# Fitting a minibinder to a Cellulomonas ATP-binding protein

This site on a Cellulomonas ATP-binding protein poses a problem of mixed chemistry. Its helices present leucines and an isoleucine among arginines, glutamates and histidines, so a binder must cover greasy patches while accommodating nearby charges of both signs. Nothing here has been made or assayed: every structure and every effect on binding is computed.

Target sequence: MIREIDLPVDHSALSVLEDWFTALFADAGWSSPGRVRTRIELATHEVCVNVVDHSGLTRCDRLHVRGAVDDRGVTVHVSDGGAAPDRTRMAVEPVPGVPQEGGYGLMIVRKLVDDFEHTREGAVNTWRLHVHRPPAGGAR

Starting binder: SRERERREREREREREKEEDARLVVDLAPIIQGRGVENAEIPVKILLKMAPEAGLPQELIRGLKAMLKHVREELRRRRRRQ

Predicted complex (target, then binder):
């Protein structure tokens, strides 16, 4: 099951993703996604914040979110036409008790999801996030 | 064999609770150090995780207070614009 949405590159626009995720899982017939939804929703938010804060784009630009739910789990692709990400921000490991500057959102993503990948083709960044669906007990 | 499957499910649920508890404990201070425009949604999500992870009520109240503060500050900023 697939849902897509375009958002302005702006912090205030990200709040629509809550209802969007509700609809995505409902369309897939996944009535109680539990921690799978919590993880993918937070990770998607952090990727979108990274685009808003670091891409060089503005609220006149759009980012694209595509979600897919199937028996393997949930996959989200976030696409933006902004600058290539700073590779040092992508490698930062959090240190407990030490305030983190820049890049902290992407390290949060790595803690939340089972797969996280950034690719760049031409001028477009694509961020892929995946959280695995646990085997359905007693279901096919 | 049914008993083994039940034990395996129980162990997995316990592992998930421990993992979620660690995430909330680790992420809350990172989110708290952010600007308010980047904090509301993460705190809301941590508040959904914390009770299911079995975290103490003191931490949950702290997250609720953080969310309230963030929302009040965002409302003040919108009024000034």
């Amino acid at each position: 099951m697939i849902r897509e949405i375009d958002l302005p590159v702006d912090h205030s626009a990200l709040s629509v993703l809550e209802d969007w995720f509700t609809a995505l899982f409902a369309d897939a017939g996944w009535s109680s996604p539990g921690r799978v939804r919590t993880r993918i929703e937070l990770a998607t938010h952090e990727v979108c914040v990274n685009v808003v804060d670091h891409s060089g784009l503005t609220r006149c630009d759009r980012l694209h979110v595509r979600g897919a739910v199937d028996d393997r789990g949930v996959t989200v692709h976030v696409s933006d036409g902004g600058a290539a990400p700073d590779r040092t921000r992508m490698a930062v490991e959090p240190v407990p008790g030490v305030p983190q500057e820049g890049g902290y959102g992407l390290m949060i993503v790595r803690k939340l999801v089972d797969d996280f990948e950034h690719t760049r083709e031409g001028a477009v960044n694509t961020w892929r996030l995946h959280v695995h669906r646990p085997p359905a007990g007693g279901a096919r | 064999s049914r008993e083994r499957e039940r034990r395996e499910r129980e162990r997995e649920r316990e592992r998930e609770k421990e993992e979620d508890a660690r995430l909330v404990v680790d992420l809350a201070p990172i989110i708290q150090g952010r600007g308010v425009e980047n904090a509301e949604i993460p705190v809301k999500i941590l508040l959904k995780m914390a009770p299911e992870a079995g975290l103490p009520q003191e931490l949950i109240r702290g997250l609720k207070a953080m969310l309230k503060h963030v929302r009040e500050e965002l409302r003040r900023r919108r009024r000034r614009q």

The 81-residue binder meets the target with two helices and the loop between them. The first helix offers acids to target Arg35 and Arg39, and leucines to target Ile108 and Lys111. The second lies along target Leu42 and His45. Mutations always refer to the binder, and each design is built on, and compared with, the best design so far.

## E16Q/E19R/R34A

With E16Q/E19R/R34A, computed binding goes down sharply. Binder Glu19 forms salt bridges with target Arg35 and Arg39, whereas arginine there finds no steady partner. Ala34 rests on target Tyr104 but cannot replace Arg34's bridge to target Glu46. Gln16 still lies against target Arg35, so the lost charge pairs are the likely cost.

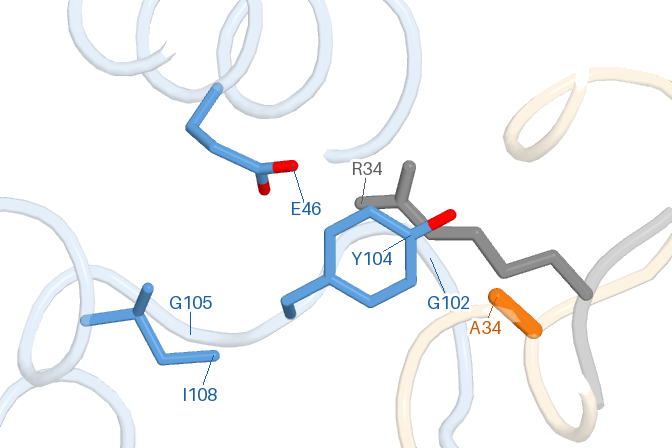
R34A near target Glu46, Tyr104 and Ile108, with the old side chain gray, the new one orange and target residues blue. Only one of the repeated predictions is pictured each time, with dashes for its possible hydrogen bonds; some don't hold up in repeat predictions, and the text doesn't count them.

## E16Q/I31V/R34Q

Computed binding goes down for E16Q/I31V/R34Q. Gln16 again stays against target Arg35, and Val31 gains only a glancing contact with target Ile108. The clearest change is in the binder's loop, where neutral Gln34 merely brushes target Glu46, giving up the attraction that arginine supplies.

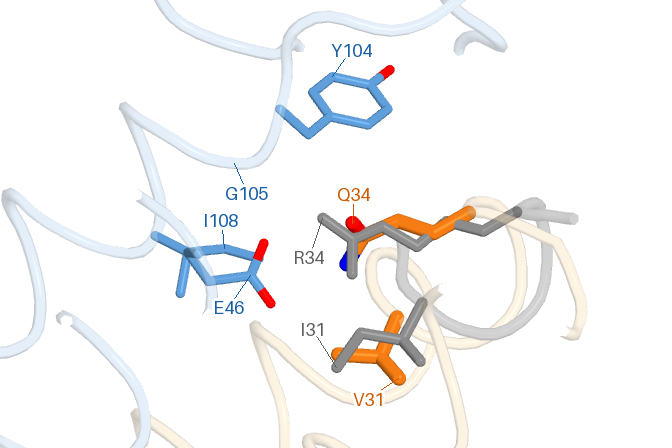
R34Q and I31V near target Glu46, Tyr104 and Ile108.

## L27Q/R34Q/I45V

L27Q/R34Q/I45V sends computed binding far down, leaving no reliable model of the complex. In the starting binder, Leu27 covers target Ile108, Arg34 pairs with target Glu46, and Ile45 sits on target Glu41 and Leu42. Making the first polar, the second neutral and the third smaller may weaken too many supports at once.

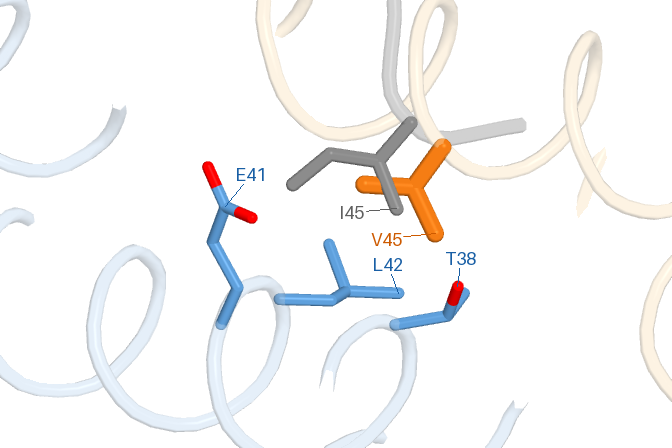
I45V beside target Thr38, Glu41 and Leu42.

## E16Y/I30Y/R34N

For E16Y/I30Y/R34N, computed binding stays about level. Asn34 gives up the bridge to target Glu46 but hydrogen-bonds to the backbone of target Gly103 and Tyr104. The broad ring of Tyr30 keeps isoleucine's contact with target Tyr104 and adds Met107, Ile108 and Lys111, while Tyr16 remains on target Arg35. These gains may offset the missing bridge. The starting binder remains the best design so far.

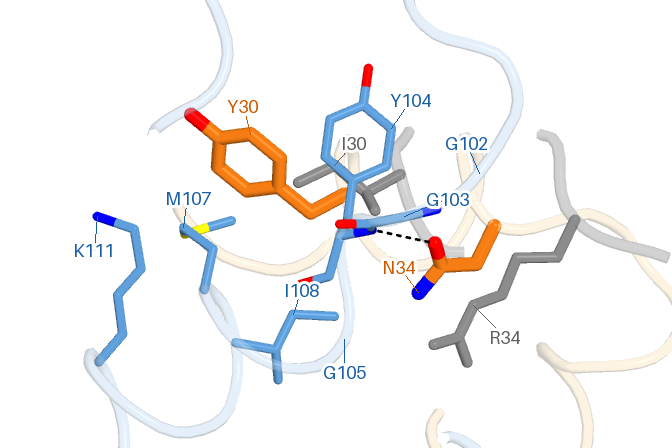
R34N and I30Y near target Gly103, Tyr104, Met107, Ile108 and Lys111.

## G35P/E37R/E52I

Computed binding goes up with G35P/E37R/E52I, though the contacts do not show why. Binder Arg37 lies against target His11 as glutamate does, and positions 35 and 52 have no steady target contact before or after. Proline might stiffen the loop, and arginine might better suit the nearby target Asp53. All three mutations are carried forward in the new best design so far.

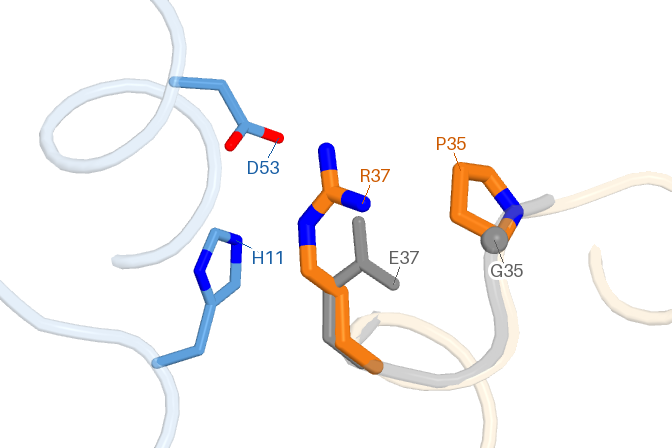
E37R and G35P with target His11 and Asp53.

## R9H/K44N/K48Y

R9H/K44N/K48Y brings computed binding down. Binder Lys44 and Lys48 both form salt bridges with target Glu18; Asn44 has no steady contact, and Tyr48 only grazes target Thr38. His9 also loses arginine's contact with target Gly137. Removing Lys48 ends a close approach to the positive target Arg37, but that relief apparently does not repay the losses.

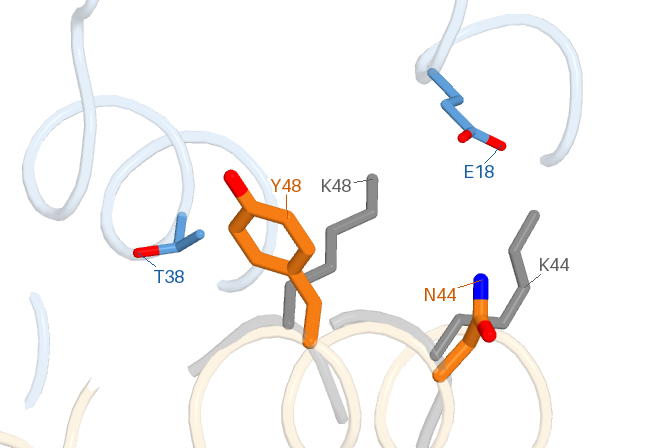
K48Y and K44N near target Glu18 and Thr38.

## R37G/I41T/P42L

After R37G/I41T/P42L, computed binding goes down steeply and the binder has no dependable placement. The mutations remove the side chain resting on target His11, put a small polar residue where Ile41 covers target Leu14, Ser15 and His45, and replace the proline nestled against target Leu42 and His45. This stretch probably needs a close nonpolar fit.

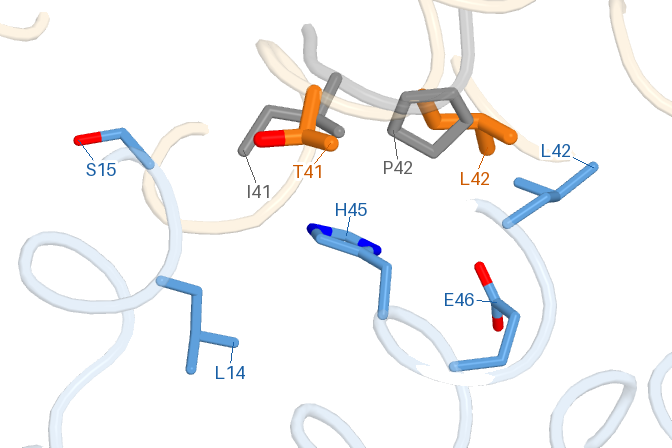
I41T and P42L beside target Leu14, Ser15, Leu42 and His45.

## E16Q/E19R/R34Q

Computed binding goes down when E16Q/E19R/R34Q is introduced. In the best design so far, binder Glu16 forms a salt bridge with target Arg35, which Gln16 reduces to a hydrogen bond. Gln34 makes the same trade at target Glu46 and also contacts target Tyr104. Arg19 loses both target Arg35 and Arg39, plausibly because it now shares their charge.

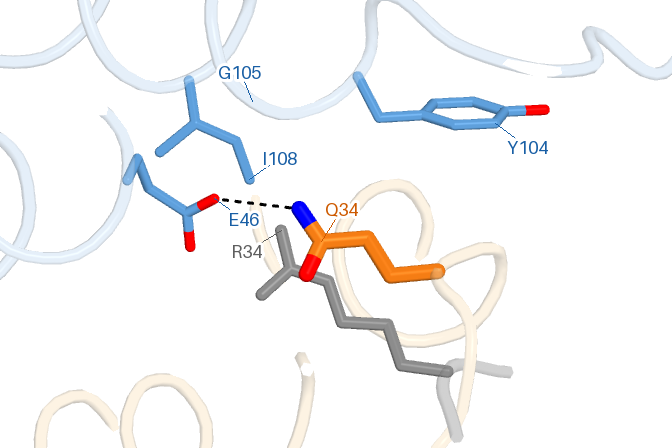
R34Q near target Glu46, Tyr104 and Ile108.

## R9E/E16D/E19L

With R9E/E16D/E19L, computed binding goes down. Asp16 preserves the bridge to target Arg35, and Glu9 keeps a faint contact with target Gly137. Leu19, however, only skims target Arg39, where glutamate pairs with both arginines. Position 19 therefore seems to need a negative charge, beyond simply avoiding a positive one.

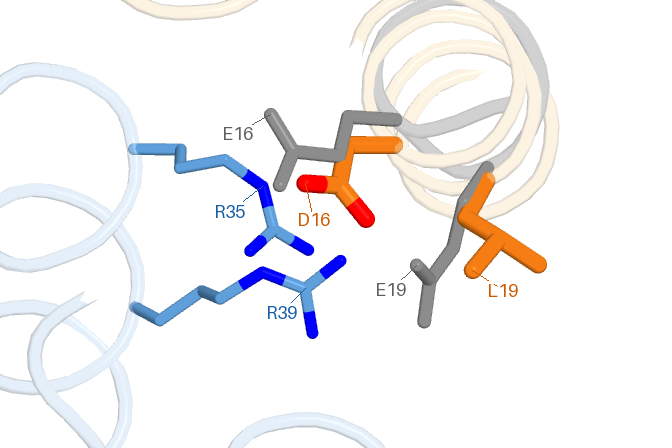
E16D and E19L facing target Arg35 and Arg39.

## L27F/I41V/I45V

L27F/I41V/I45V takes computed binding down by a large margin. Phe27 keeps leucine's contact with target Ile108 and extends to Leu42 and Glu46. Meanwhile Val41 loses target Leu14 and Ser15, and Val45 loses target Thr38 and Glu41. Valine is just one carbon smaller than isoleucine, but the two truncations may loosen the second helix; the bulkier ring could also disturb the fit.

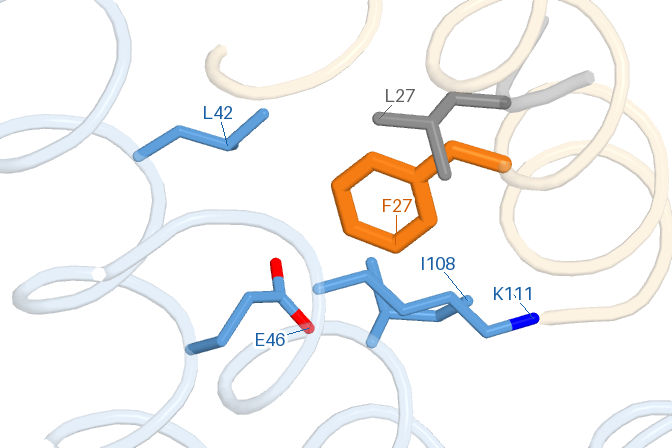
L27F among target Leu42, Glu46, Ile108 and Lys111.

## L27R/R37K/I45R

Computed binding goes down heavily for L27R/R37K/I45R, and no trustworthy arrangement emerges. Lys37 conserves the charge beside target His11. The other mutations put arginines where binder Leu27 and Ile45 cover target Ile108 and Leu42. Burying a charged group strips away its water, a likely penalty at both spots.

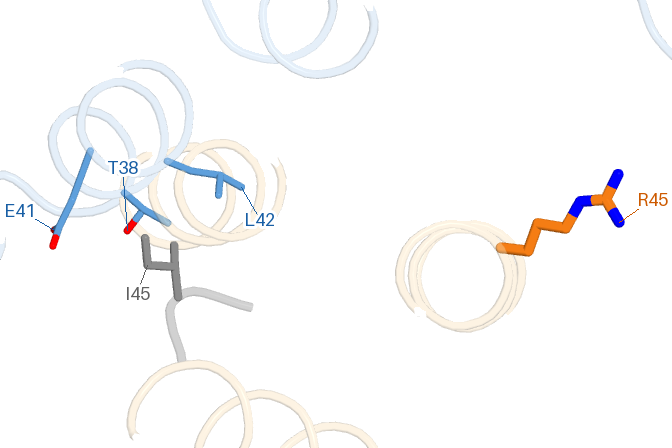
I45R, with the variant laid onto the earlier design's pose, beside target Thr38, Glu41 and Leu42.

## E16Q/E18R/R34Q

E16Q/E18R/R34Q makes computed binding go down. Binder position 18 has no steady target contact as either residue. Gln16 loses its hold on target Arg35, while Gln34 contacts target Tyr104 and replaces the salt bridge to target Glu46 with a hydrogen bond. Binder Glu19 is left intact here, suggesting that the other charge changes carry a cost of their own.

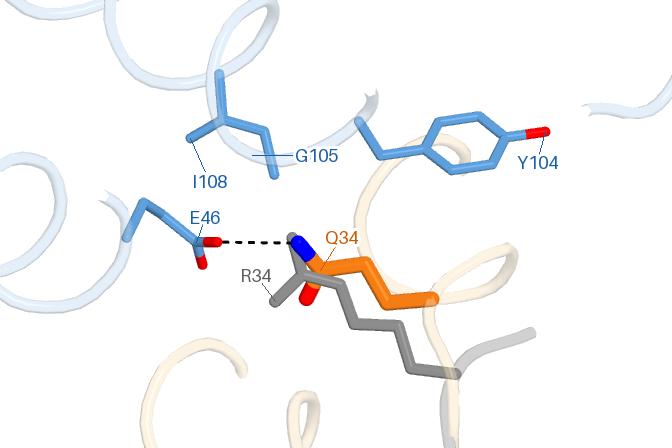
R34Q with target Glu46, Tyr104 and Ile108.

## R9E/L27V/R37I

Computed binding is essentially unchanged by R9E/L27V/R37I. Val27 still covers target Ile108, Ile37 still rests on target His11, and Glu9 lets go of target Gly137. This suggests that position 27 tolerates a smaller nonpolar residue and that positions 9 and 37 need not be positive. These mutations are not carried forward.

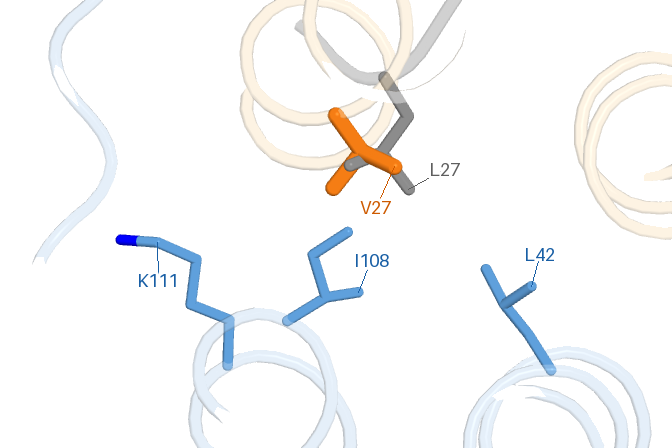
L27V near target Leu42, Ile108 and Lys111.

## I30L/R37K/N38S

With I30L/R37K/N38S, computed binding goes down. Leu30 touches target Ile108 lightly, much as isoleucine does, and Lys37 stays on target His11. Ser38 contacts target Val49 but lacks Asn38's hydrogen bonds to target His11 and Asp53. That is the likeliest cause: asparagine's amide reaches farther and can donate and accept through separate atoms.

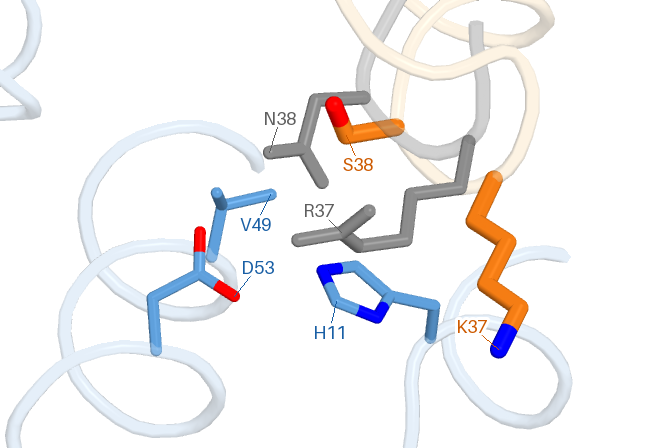
N38S and R37K near target His11, Val49 and Asp53.

## E16Q/D26E/V43L

Computed binding goes up for E16Q/D26E/V43L. Binder Asp26 scarcely reaches target Lys111, while glutamate, one carbon longer, lies against it and forms a salt bridge. Gln16 stays on target Arg35 without its former bridge, and position 43 has no steady target contact either way. Glu26 is the most plausible source of the gain, although it is not tried alone. All three mutations join the best design so far.

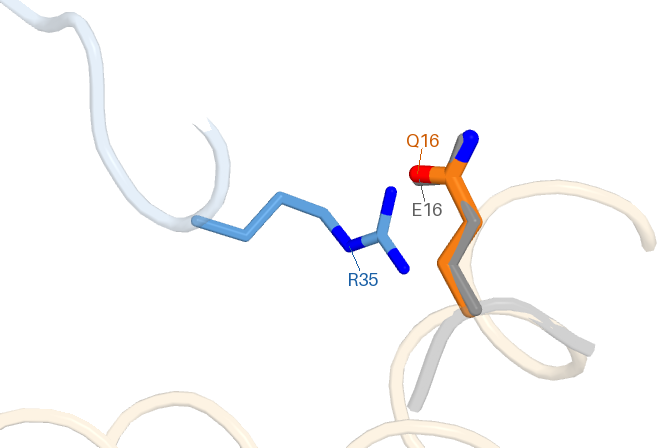
E16Q beside target Arg35.

## R9K/E26D/I45W

R9K/E26D/I45W drives computed binding far down. Returning to Asp26 breaks the bridge to target Lys111, and Lys9 loses a faint contact with target Gly137. Trp45 touches the same target residues as isoleucine, Thr38, Glu41 and Leu42. The contacts alone do not explain so large a drop, but tryptophan may be too bulky for this space.

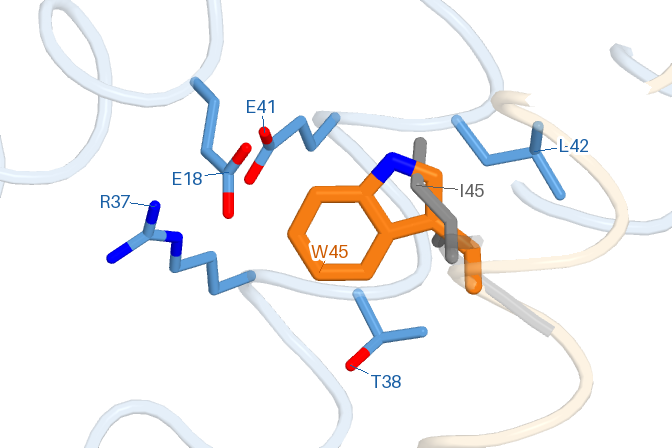
I45W among target Glu18, Arg37, Thr38, Glu41 and Leu42.

## Q16W/I41Y/I45L

Computed binding goes down with Q16W/I41Y/I45L despite several new contacts. Trp16 adds target Pro134 to Arg35. Tyr41 keeps target His45, reaches target Glu18 and hydrogen-bonds to target Glu41, but leaves Leu14 and Ser15. Leu45 loses target Thr38. The original isoleucines appear to fit this surface better than either a ring or a differently branched chain.

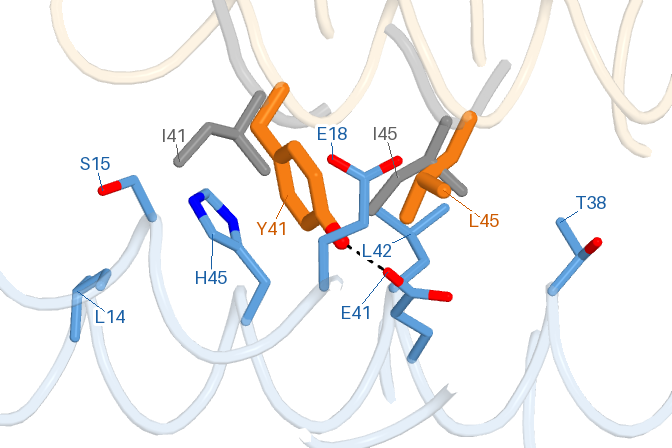
I41Y and I45L near target Leu14, Ser15, Glu18, Thr38, Glu41 and His45.

## L27Q/N38M/P42H

For L27Q/N38M/P42H, computed binding goes down drastically, with no credible bound position. Gln27 puts a polar group where leucine covers target Ile108. Met38 lacks the amide that bonds to target His11 and Asp53, and His42 is much larger than the proline against target Leu42 and His45. Any of these could contribute.

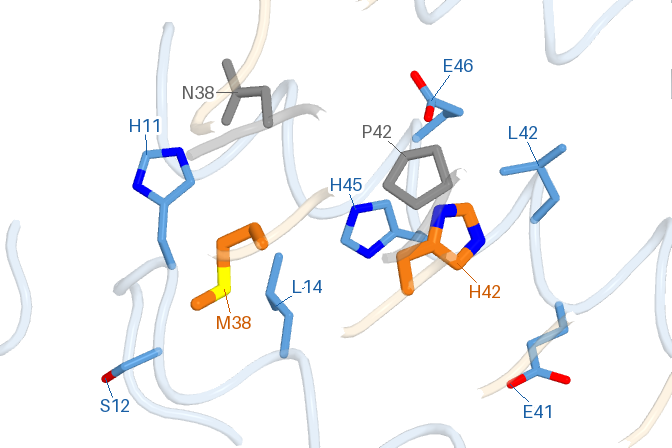
P42H and N38M, with the variant laid onto the earlier design's pose, near target His11, Leu42 and His45.

## I30V/I41M/K44T

I30V/I41M/K44T pulls computed binding down a long way. Val30 makes only light contacts, with target Pro94 and Ile108. Met41 retains target His45 but loses Leu14 and Ser15, as valine and tyrosine do there, so a nonpolar side chain alone seems insufficient. Thr44 also gives up lysine's bridge to target Glu18.

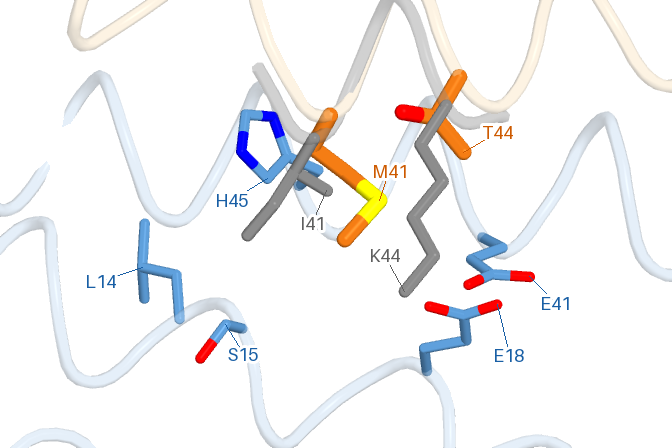
I41M and K44T near target Leu14, Ser15, Glu18 and His45.

## The resulting design

The best design overall combines G35P/E37R/E52I with E16Q/D26E/V43L. Its computed binding is far above that of the start, and its interface is predicted with confidence.

Final binder: SRERERRERERERERQKEEDARLVVELAPIIQGRPVRNAEIPLKILLKMAPIAGLPQELIRGLKAMLKHVREELRRRRRRQ

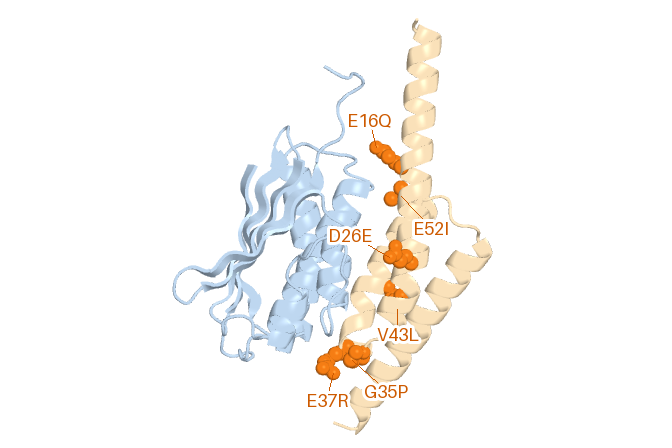
The whole final complex, with the target pale blue, the binder pale orange and side chains that differ from the start as orange spheres.

## What this target wants from a binder

Because the mutations come in groups, the preferences at single positions are inferences. The predictions favor a closely fitted nonpolar center: binder Ile41 on target Leu14, Ser15 and His45, Pro42 on target Leu42 and His45, and Ile45 on target Thr38, Glu41 and Leu42. Binder position 27 should cover target Ile108 with leucine or valine, alongside Leu23 on target Lys111 and Leu112.

Around that center, they favor matched charges with enough reach. Binder Glu19 and Asp20 face target Arg35 and Arg39, Glu26 reaches target Lys111, and Lys44 and Lys48 pair with target Glu18. Binder Arg34 meets target Glu46, though asparagine is tolerated there in the company of Tyr16 and Tyr30. Binder Asn38 supplies hydrogen bonds to target His11 and Asp53, while positions 9, 16 and 37 appear more permissive.

The predictions argue against polar or charged residues at binder position 27, reshaping Ile41, Pro42 or Ile45, replacing the amide of Asn38, and removing the charges facing target Arg35, Arg39 and Glu18 at binder positions 19 and 44.